A minibinder for the CheW-like domain-containing protein of Zooshikella

The target is a CheW-like domain-containing protein from the bacterium Zooshikella, and the binder is a minibinder of 93 residues.

Target sequence: MSQTKQWLTIQIGEVWCLHETSVIREILDFIAPVGVAGAPEFVSGIINYRSEILTLIDASSILHLNYTNPTQDQKIITYEINHGIYGLKVDGVGEILNFTEDVIDQSESPLDDPYSLITGSVEINDEIFCAIDIPTFIHNFLSLNKAD

Starting binder, the first parent sequence: GYEEVAAEVDEILAQIKEAGKKSKEKVEELIQELKDFLEEARDENPVAIGIKVNKKTDKNGDVRLLIYVFLQDKDDPYKPVYFILPMRYKANQ

Structure prediction before any mutation:
Amino acid sequence: MSQTKQWLTIQIGEVWCLHETSVIREILDFIAPVGVAGAPEFVSGIINYRSEILTLIDASSILHLNYTNPTQDQKIITYEINHGIYGLKVDGVGEILNFTEDVIDQSESPLDDPYSLITGSVEINDEIFCAIDIPTFIHNFLSLNKAD
Amino acid sequence: GYEEVAAEVDEILAQIKEAGKKSKEKVEELIQELKDFLEEARDENPVAIGIKVNKKTDKNGDVRLLIYVFLQDKDDPYKPVYFILPMRYKANQ
């Protein structure tokens, strides 16, 4: 029997996403990062927050979206992952929803995604939400691009 | 190369979005065109490509669609990108 899980709705540009809350550390107002040379394009930089270093990831750089307004009230969703703390810059956060993971629809795909960022979709109240898994994306990206 | 593939993905996704206002048959044709294009692009370009199409039709004939395309230049492993199109359309427009 699947357990009900708690999900946060997240706005990234014109797309609404869902992320399970059990792995979210906290949600911050936007903090401007300091740039880092040689980082992946989706890394905006590093933030010093409460004497901790966070790596900031720009959701709009991962999702190719027509969104270019840097003056909106943005949020940072933080995650603690085995080798550090990561923040995801998003354009807004919405509600907490409760449902089991088996509600997430998946379909066949002829080509696959090596990072498993998008885990499926959910329809709630006539809206389509894109389910995402940031810790898994980061883990898979580091594994495939830093394998020695 | 990558830029040409990315531009074509953008164009086809825009065509799918517009087709949803008028014709179910055109939406389905364009989705197949996108899949065919991506399979050919993978063979002809140094890119990693993924596509998923989540499609559900309800009892009223409304279609709910999420298309996403993963694209990454094999020569630039630090730039994975996901193109996403969520849309709805009626099957009998």
């Amino acid at each position: 029997m699947s357990q009900t899980k708690q999900w946060l709705t997240i706005q990234i540009g014109e797309v609404w996403c869902l992320h399970e809350t059990s792995v979210i550390r906290e949600i911050l107002d936007f903090i401007a990062p300091v740039g880092v040379a040689g980082a992946p394009e989706f890394v905006s930089g590093i933030i010093n927050y409460r004497s901790e270093i966070l790596t900031l990831i720009d959701a709009s750089s991962i999702l190719h979206l027509n969104y270019t307004n840097p003056t909106q009230d943005q949020k940072i969703i933080t995650y603690e992952i085995n080798h550090g703390i990561y923040g995801l810059k998003v354009d807004g956060v919405g509600e907490i929803l409760n449902f089991t993971e088996d509600v997430i629809d998946q379909s066949e795909s002829p080509l696959d995604d090596p990072y498993s960022l998008i885990t499926g979709s959910v329809e709630i109240n006539d809206e389509i939400f894109c389910a995402i898994d940031i810790p898994t994306f980061i883990h898979n990206f580091l594994s495939l691009n830093k394998a020695d | 190369g990558y830029e040409e593939v990315a531009a074509e993905v953008d164009e086809i996704l825009a065509q799918i979005k517009e087709a949803g206002k008028k014709s179910k048959e055109k939406v389905e044709e364009l989705i197949q065109e996108l899949k065919d294009f991506l399979e050919e692009a993978r063979d002809e370009n140094p890119v990693a490509i993924g596509i998923k199409v989540n499609k559900k039709t309800d009892k009223n004939g409304d279609v709910r669609l999420l298309i996403y395309v993963f694209l990454q230049d094999k020569d630039d492993p630090y730039k994975p990108v996901y193109f996403i199109l969520p849309m709805r359309y009626k099957a009998n427009q």

All structures and binding outcomes described here are computed by models, not measured, and should not be taken as experimental results.

The first mutant carries lysine 52 to histidine, in the binder's first strand. The substitution is predicted to be harmless, no better and no worse than the parent sequence, which is kept. Lys52 only grazes the target's Ser109 and Asp112, whereas His52 rests against the target's Ser107. Elsewhere, Tyr78 loses its contact with the target's Ala39, and Arg88 its salt bridge with Asp126. The lysine has little contact to lose, which may be why the exchange costs nothing.

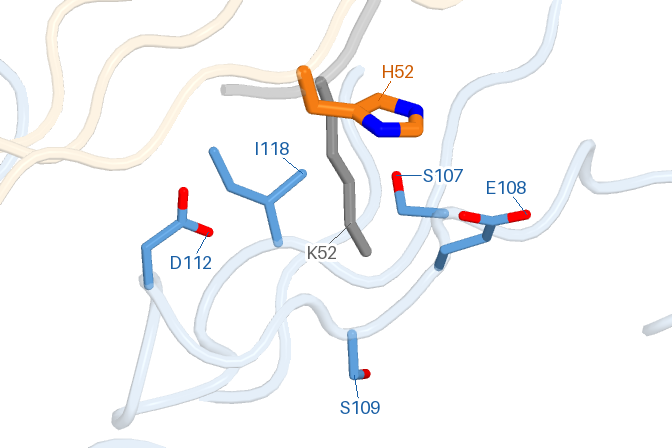
Close-up of lysine 52 to histidine, with the old side chain in gray, the new one in orange and the target's Ser107, Glu108, Ser109, Asp112 and Ile118 in blue. In every panel, a dashed line is a polar contact in that particular model; some don't hold up in repeat predictions, and the text doesn't count them.

The same position next receives lysine 52 to arginine. Predicted binding is again level with the parent sequence, which stays in place. Arg52 gains a hydrogen bond to the target's Ser107, contact with that same residue, and a hydrogen bond to the backbone of the target's Ile118. These additions bring no modelled benefit, and the contacts do not explain why.

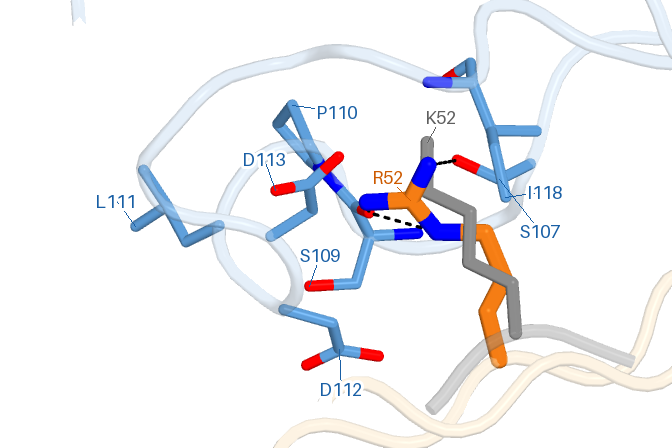
Close-up of lysine 52 to arginine, with the target's Ser107, Ser109, Pro110, Leu111, Asp112, Asp113 and Ile118.

Also in the first strand, isoleucine 49 to valine leaves the modelled interface neither improved nor impaired, and the parent sequence is retained. Both side chains touch the target's Asp112 only lightly. Valine is slightly smaller but equally hydrophobic, so a neutral result is unsurprising. Asp10, in the binder's first helix, gains contact with the target's His64.

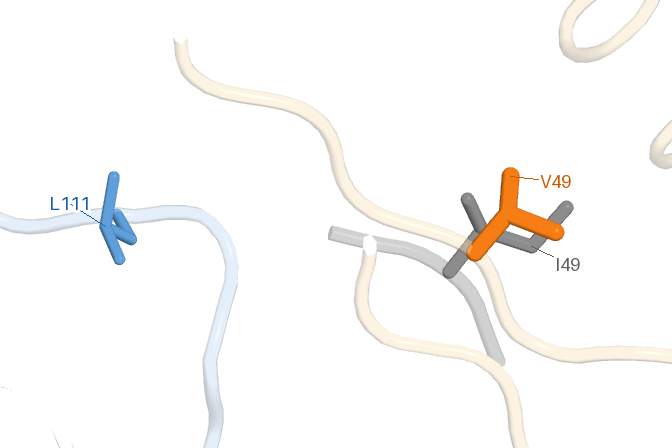
Close-up of isoleucine 49 to valine, with the target's Leu111.

The next mutant combines tyrosine 78 to valine, in a loop, with isoleucine 84 to methionine, in the third strand. It is less likely to bind than the parent sequence, by the model, and is not carried forward. Tyr78 lies against the target's Ala39, Pro40 and Phe141 and pairs backbone to backbone with Glu41; Val78 keeps only Pro40 and Phe141. Met84 holds on to the target's Val15 and Leu63 and exchanges Ile118 for Leu65 and Cys130. Valine's lack of an aromatic ring may contribute, but the two substitutions are not separated.

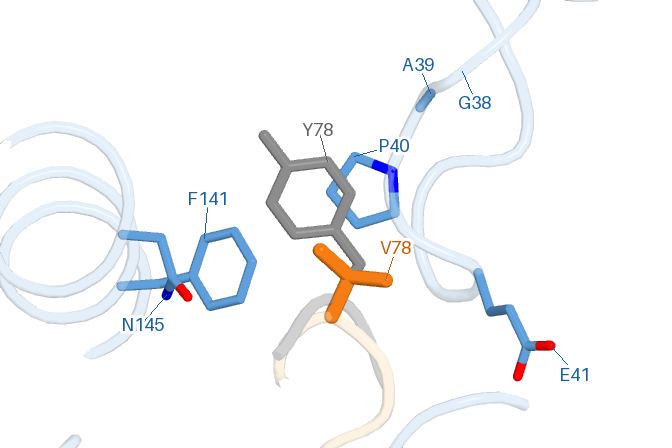
Close-up of tyrosine 78 to valine, with the target's Gly38, Ala39, Pro40, Glu41, Phe141 and Asn145.

Glutamine 72 to proline, in the second strand, is then paired with proline 80 to isoleucine, in the third. Together they are predicted to be severely harmful, and the parent sequence stands. The model no longer places the binder reliably, so no new contacts can be read. In the parent, Gln72 hydrogen-bonds to the target's Tyr115 and lies against it, while Pro80 sits among the target's Phe42, Tyr115, Phe137 and Phe141. Proline has no polar side chain to replace the glutamine's, a possible factor, though the fault cannot be assigned to either position.

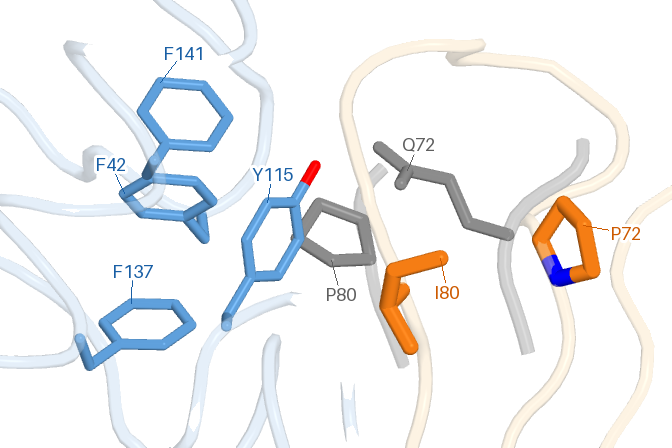
Close-up of glutamine 72 to proline and proline 80 to isoleucine, with the target's Phe42, Tyr115, Phe137 and Phe141.

Another pair joins lysine 52 to arginine with tyrosine 82 to leucine, in the third strand. The modelled interface deteriorates badly, without a dependable placement of the binder, and the parent sequence is kept. Tyr82 hydrogen-bonds to the target's Asp113, touches Ile62, Leu63, Asp113, Leu117 and Ile118, and pairs through its backbone with Ile62 and His64. Since arginine 52 alone is neutral, suspicion falls on leucine 82, which has no hydroxyl to offer Asp113.

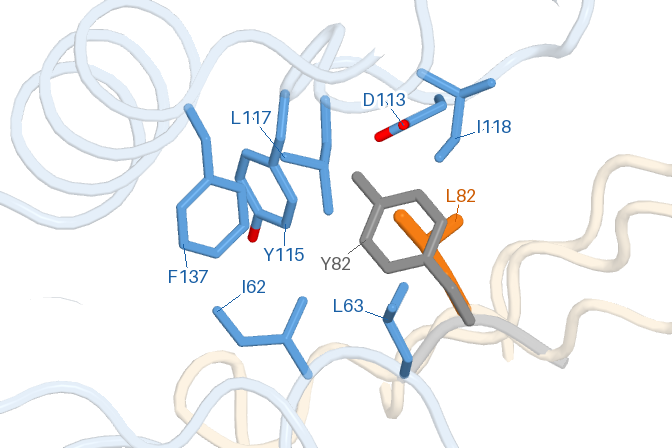
Close-up of tyrosine 82 to leucine, with the target's Ile62, Leu63, Asp113, Tyr115, Leu117, Ile118 and Phe137.

Valine 53 to threonine and arginine 64 to lysine, in the first and second strands, come together in the next mutant. Predicted binding is essentially unchanged, and the parent sequence remains. The backbone of residue 53 loses its hydrogen bond to the target's Ser107, and Thr53 only brushes Glu108. Lys64 preserves the salt bridge with the target's Glu123 and the contacts with Glu123 and Ile128, as its positive charge would allow. Arg88 loses its salt bridge with the target's Asp126.

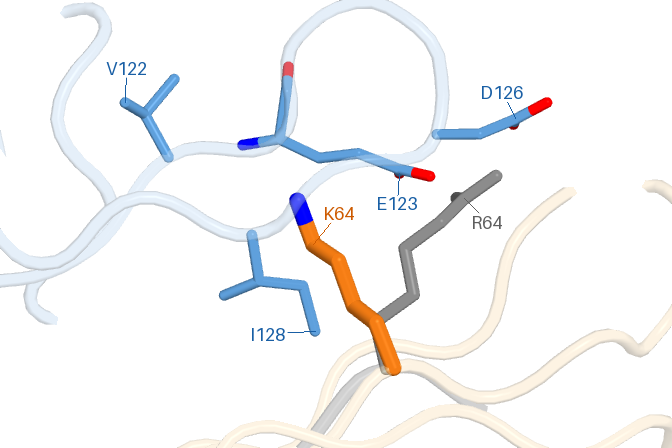
Close-up of arginine 64 to lysine, with the target's Val122, Glu123, Asp126 and Ile128.

Lysine 17 to glutamine, in the first helix, is tested with leucine 65 to methionine, in the second strand. By the model, this mutant is as likely to bind as the parent sequence, which is not replaced. Residue 17 has slight contact with the target's Glu14 and residue 65 with Ile128, before and after. Arg88 loses its salt bridges with the target's Glu123 and Asp126, and the contacts do not show why this carries no penalty.

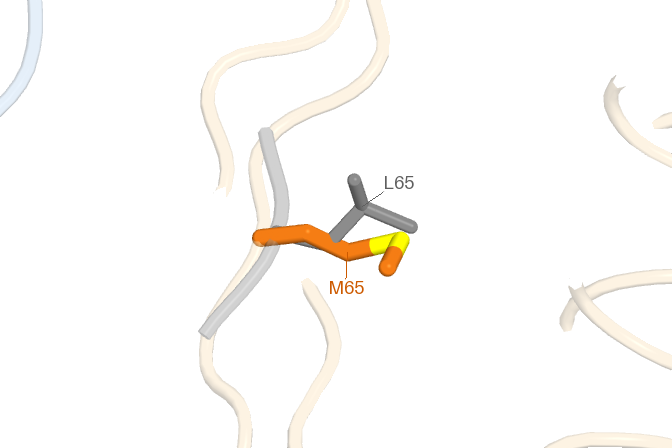
Close-up of leucine 65 to methionine, where no target residue is close enough to be drawn.

Position 82 is revisited with tyrosine 82 to isoleucine alone. Predicted binding is weaker, so the parent sequence is retained. Ile82 keeps the backbone pairing with the target's Ile62 and His64 and its contacts with Leu63 and Leu117, but loses the hydrogen bond to Asp113 and contact with Ile62, Asp113 and Ile118. Isoleucine cannot supply the tyrosine's hydroxyl or ring, which probably accounts for some of the loss. Leu66, Pro80 and Arg88 also each lose a target contact.

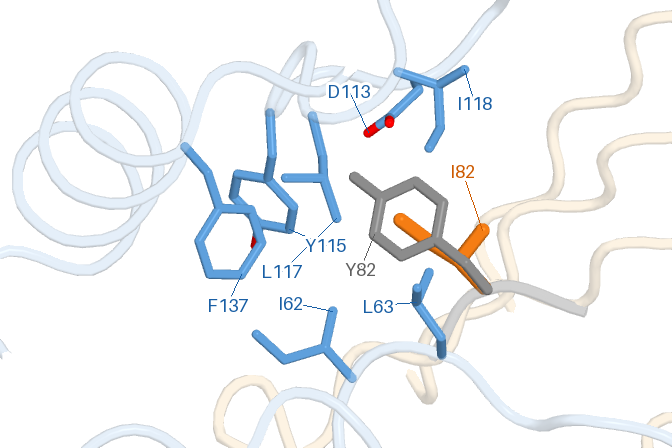
Close-up of tyrosine 82 to isoleucine, with the target's Ile62, Leu63, Asp113, Tyr115, Leu117, Ile118 and Phe137.

The following mutant has tyrosine 78 to phenylalanine and arginine 88 to methionine, the latter in the third strand. The pair is predicted to be harmless, and the parent sequence is unchanged. Phe78 gives up the target's Ala39 but keeps Pro40, Phe141 and the backbone pairing with Glu41, perhaps because it retains the aromatic ring. Met88 trades salt bridges with the target's Glu123 and Asp126 for contact with Asp126 and Ile128.

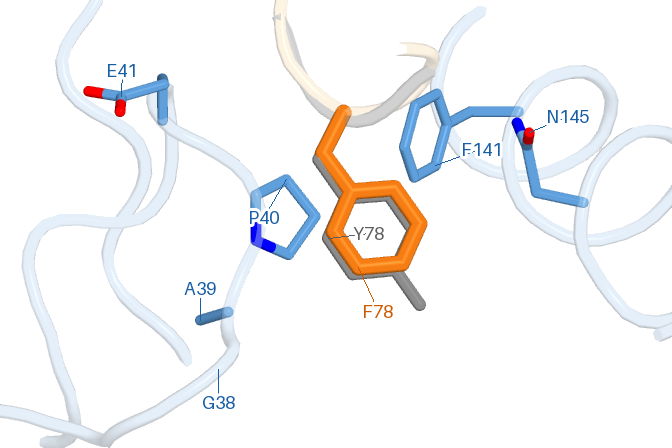
Close-up of tyrosine 78 to phenylalanine, with the target's Gly38, Ala39, Pro40, Glu41, Phe141 and Asn145.

In the third strand, isoleucine 84 to proline makes predicted binding stronger, and this mutant becomes the new parent sequence. Pro84 itself touches less, keeping the target's Leu63, gaining Leu65 and losing Val15 and Ile118. The gains lie elsewhere: Arg42 forms a salt bridge with the target's Asp112, Tyr68 reaches Pro110 and Phe70 reaches Asp112, while Asn54 loses its hydrogen bond to Ser121. The new pairing of opposite charges may help, although the contacts do not show how residue 84 brings it about.

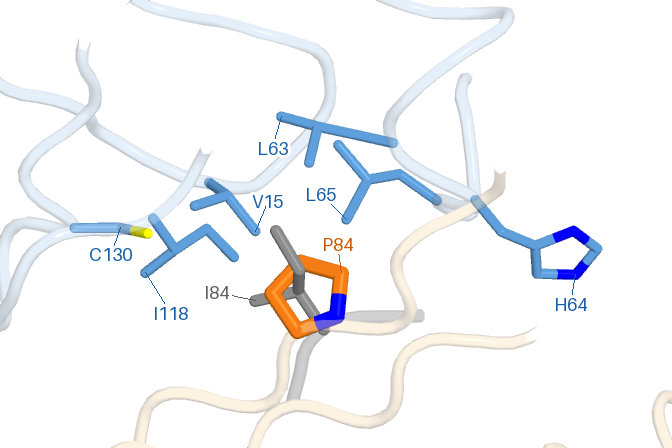
Close-up of isoleucine 84 to proline, with the target's Val15, Leu63, His64, Leu65, Ile118 and Cys130.

On this new parent, asparagine 54 to proline, in the first strand, is combined with tyrosine 78 to tryptophan. The mutant is far less likely to bind, by the model, and is set aside. Its placement is too uncertain for contacts to be described. In the parent, Asn54 hydrogen-bonds to the target's Ser107, and Tyr78 lies against Pro40 and Phe141. Tryptophan is bulkier than tyrosine and may not fit, but proline 54 could equally be responsible.

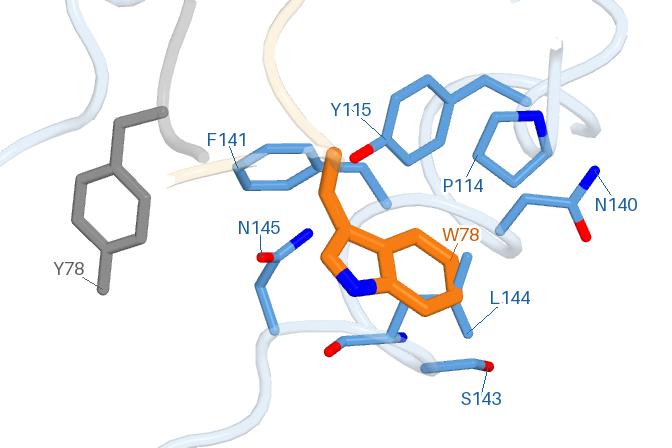
Close-up of tyrosine 78 to tryptophan, laid onto the earlier design's pose, with the target's Pro114, Tyr115, Asn140, Phe141, Ser143, Leu144 and Asn145.

Tyrosine 82 to leucine now appears by itself. It proves strongly harmful in the prediction, and the parent sequence holds. Leu82 keeps the backbone pairing with the target's Ile62 and His64 and its contacts with Leu63, Leu117 and Ile118. It loses the hydrogen bonds to Asp113 and to the backbone of Leu117, which a purely hydrocarbon side chain cannot make. Asn54, Tyr68 and Tyr78 also each lose a target contact.

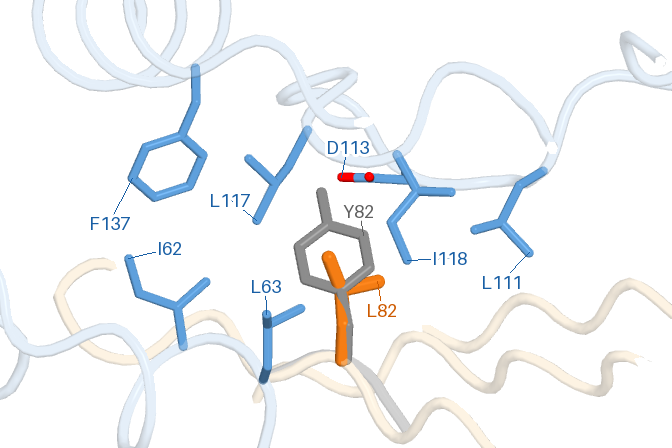
Close-up of tyrosine 82 to leucine, with the target's Ile62, Leu63, Leu111, Asp113, Leu117, Ile118 and Phe137.

Lysine 52 to phenylalanine and proline 80 to leucine are introduced together. The modelled interface improves, and both substitutions pass into the new parent sequence. Phe52 rests against the target's Ser107, as Lys52 does, and Leu80 touches the same Phe42, Tyr115, Phe137 and Phe141 as Pro80. Tyr68 gains a hydrogen bond to the target's Asp113, while Asn54 loses one to Ser107 and Lys79 its salt bridge with Glu41. Leucine's hydrophobic side chain suits its largely aromatic surroundings, but the contacts neither explain the gain nor divide it between the two.

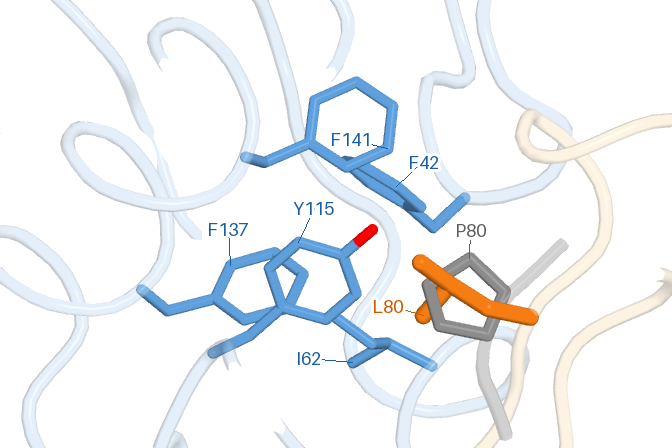
Close-up of proline 80 to leucine, with the target's Phe42, Ile62, Tyr115, Phe137 and Phe141.

Alanine 6 to isoleucine, in the first helix, is predicted to be very harmful, and the parent sequence is not replaced. Neither side chain has steady contact with the target, yet the binder shifts. Asp10 loses contact with the target's His64, Arg42 its salt bridge with Asp112, and Lys56 its contact with Asp105. The effect is therefore probably indirect, perhaps because isoleucine is much bulkier than alanine.

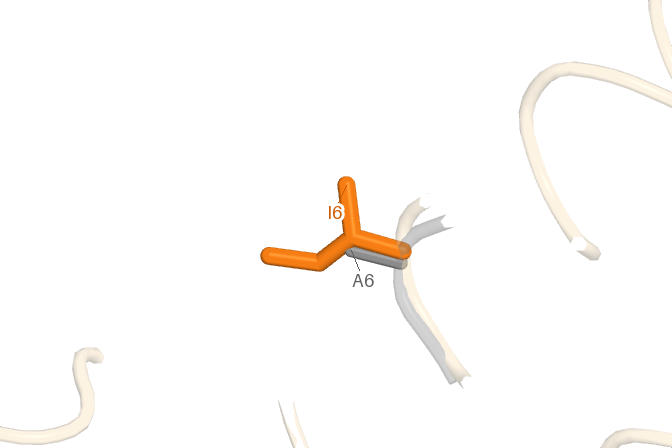
Close-up of alanine 6 to isoleucine, with the old binder laid onto the new pose and no target residue close enough to be drawn.

The best design overall is thus the parent sequence carrying isoleucine 84 to proline, lysine 52 to phenylalanine and proline 80 to leucine. Its predicted binding is much stronger than that of the starting binder, and its modelled interface is confident.

Best design: GYEEVAAEVDEILAQIKEAGKKSKEKVEELIQELKDFLEEARDENPVAIGIFVNKKTDKNGDVRLLIYVFLQDKDDPYKLVYFPLPMRYKANQ

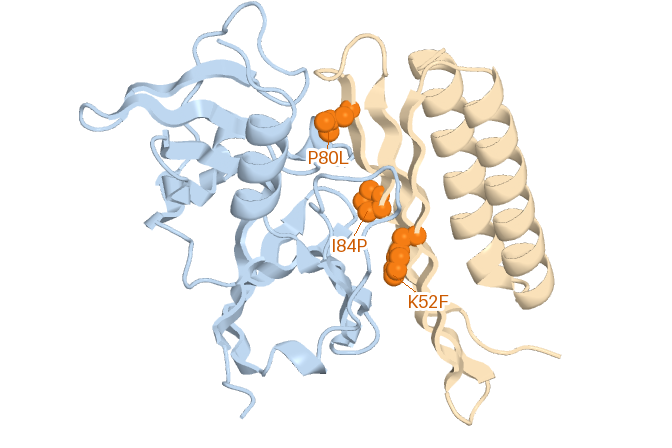
The whole complex of the best design, with the target in pale blue, the binder in pale orange and the side chains that differ from the starting binder as orange spheres.

For this target, the predictions most clearly favor tyrosine at binder position 82, where it meets the target's Asp113 and Leu117. Leucine and isoleucine each do worse there alone, so an aliphatic side chain is best avoided. Position 78 appears to want an aromatic residue of moderate size beside the target's Pro40 and Phe141: phenylalanine is tolerated, while valine and tryptophan appear only in pairs that fare worse. Position 80 calls for a hydrophobic side chain among the target's Phe42, Tyr115, Phe137 and Phe141. Leucine belongs to an improved pair and isoleucine to a failed one, so shape may matter too. Proline is favored at position 84, but its presence in failed pairs at positions 72 and 54 advises caution there, and glutamine 72 is worth keeping for the target's Tyr115.

Around this core, the target offers acidic residues that suit positive side chains: Asp112 for Arg42, Asp105 for Lys56, and Glu123 for residue 64, where arginine and lysine both serve. Arg88 also faces Glu123 and Asp126, though its salt bridges seem dispensable. Position 52 is permissive, accepting histidine or arginine without change and phenylalanine within an improved pair. Away from the contacts, the predictions favor keeping position 6 small, since bulk there disturbs the whole interface.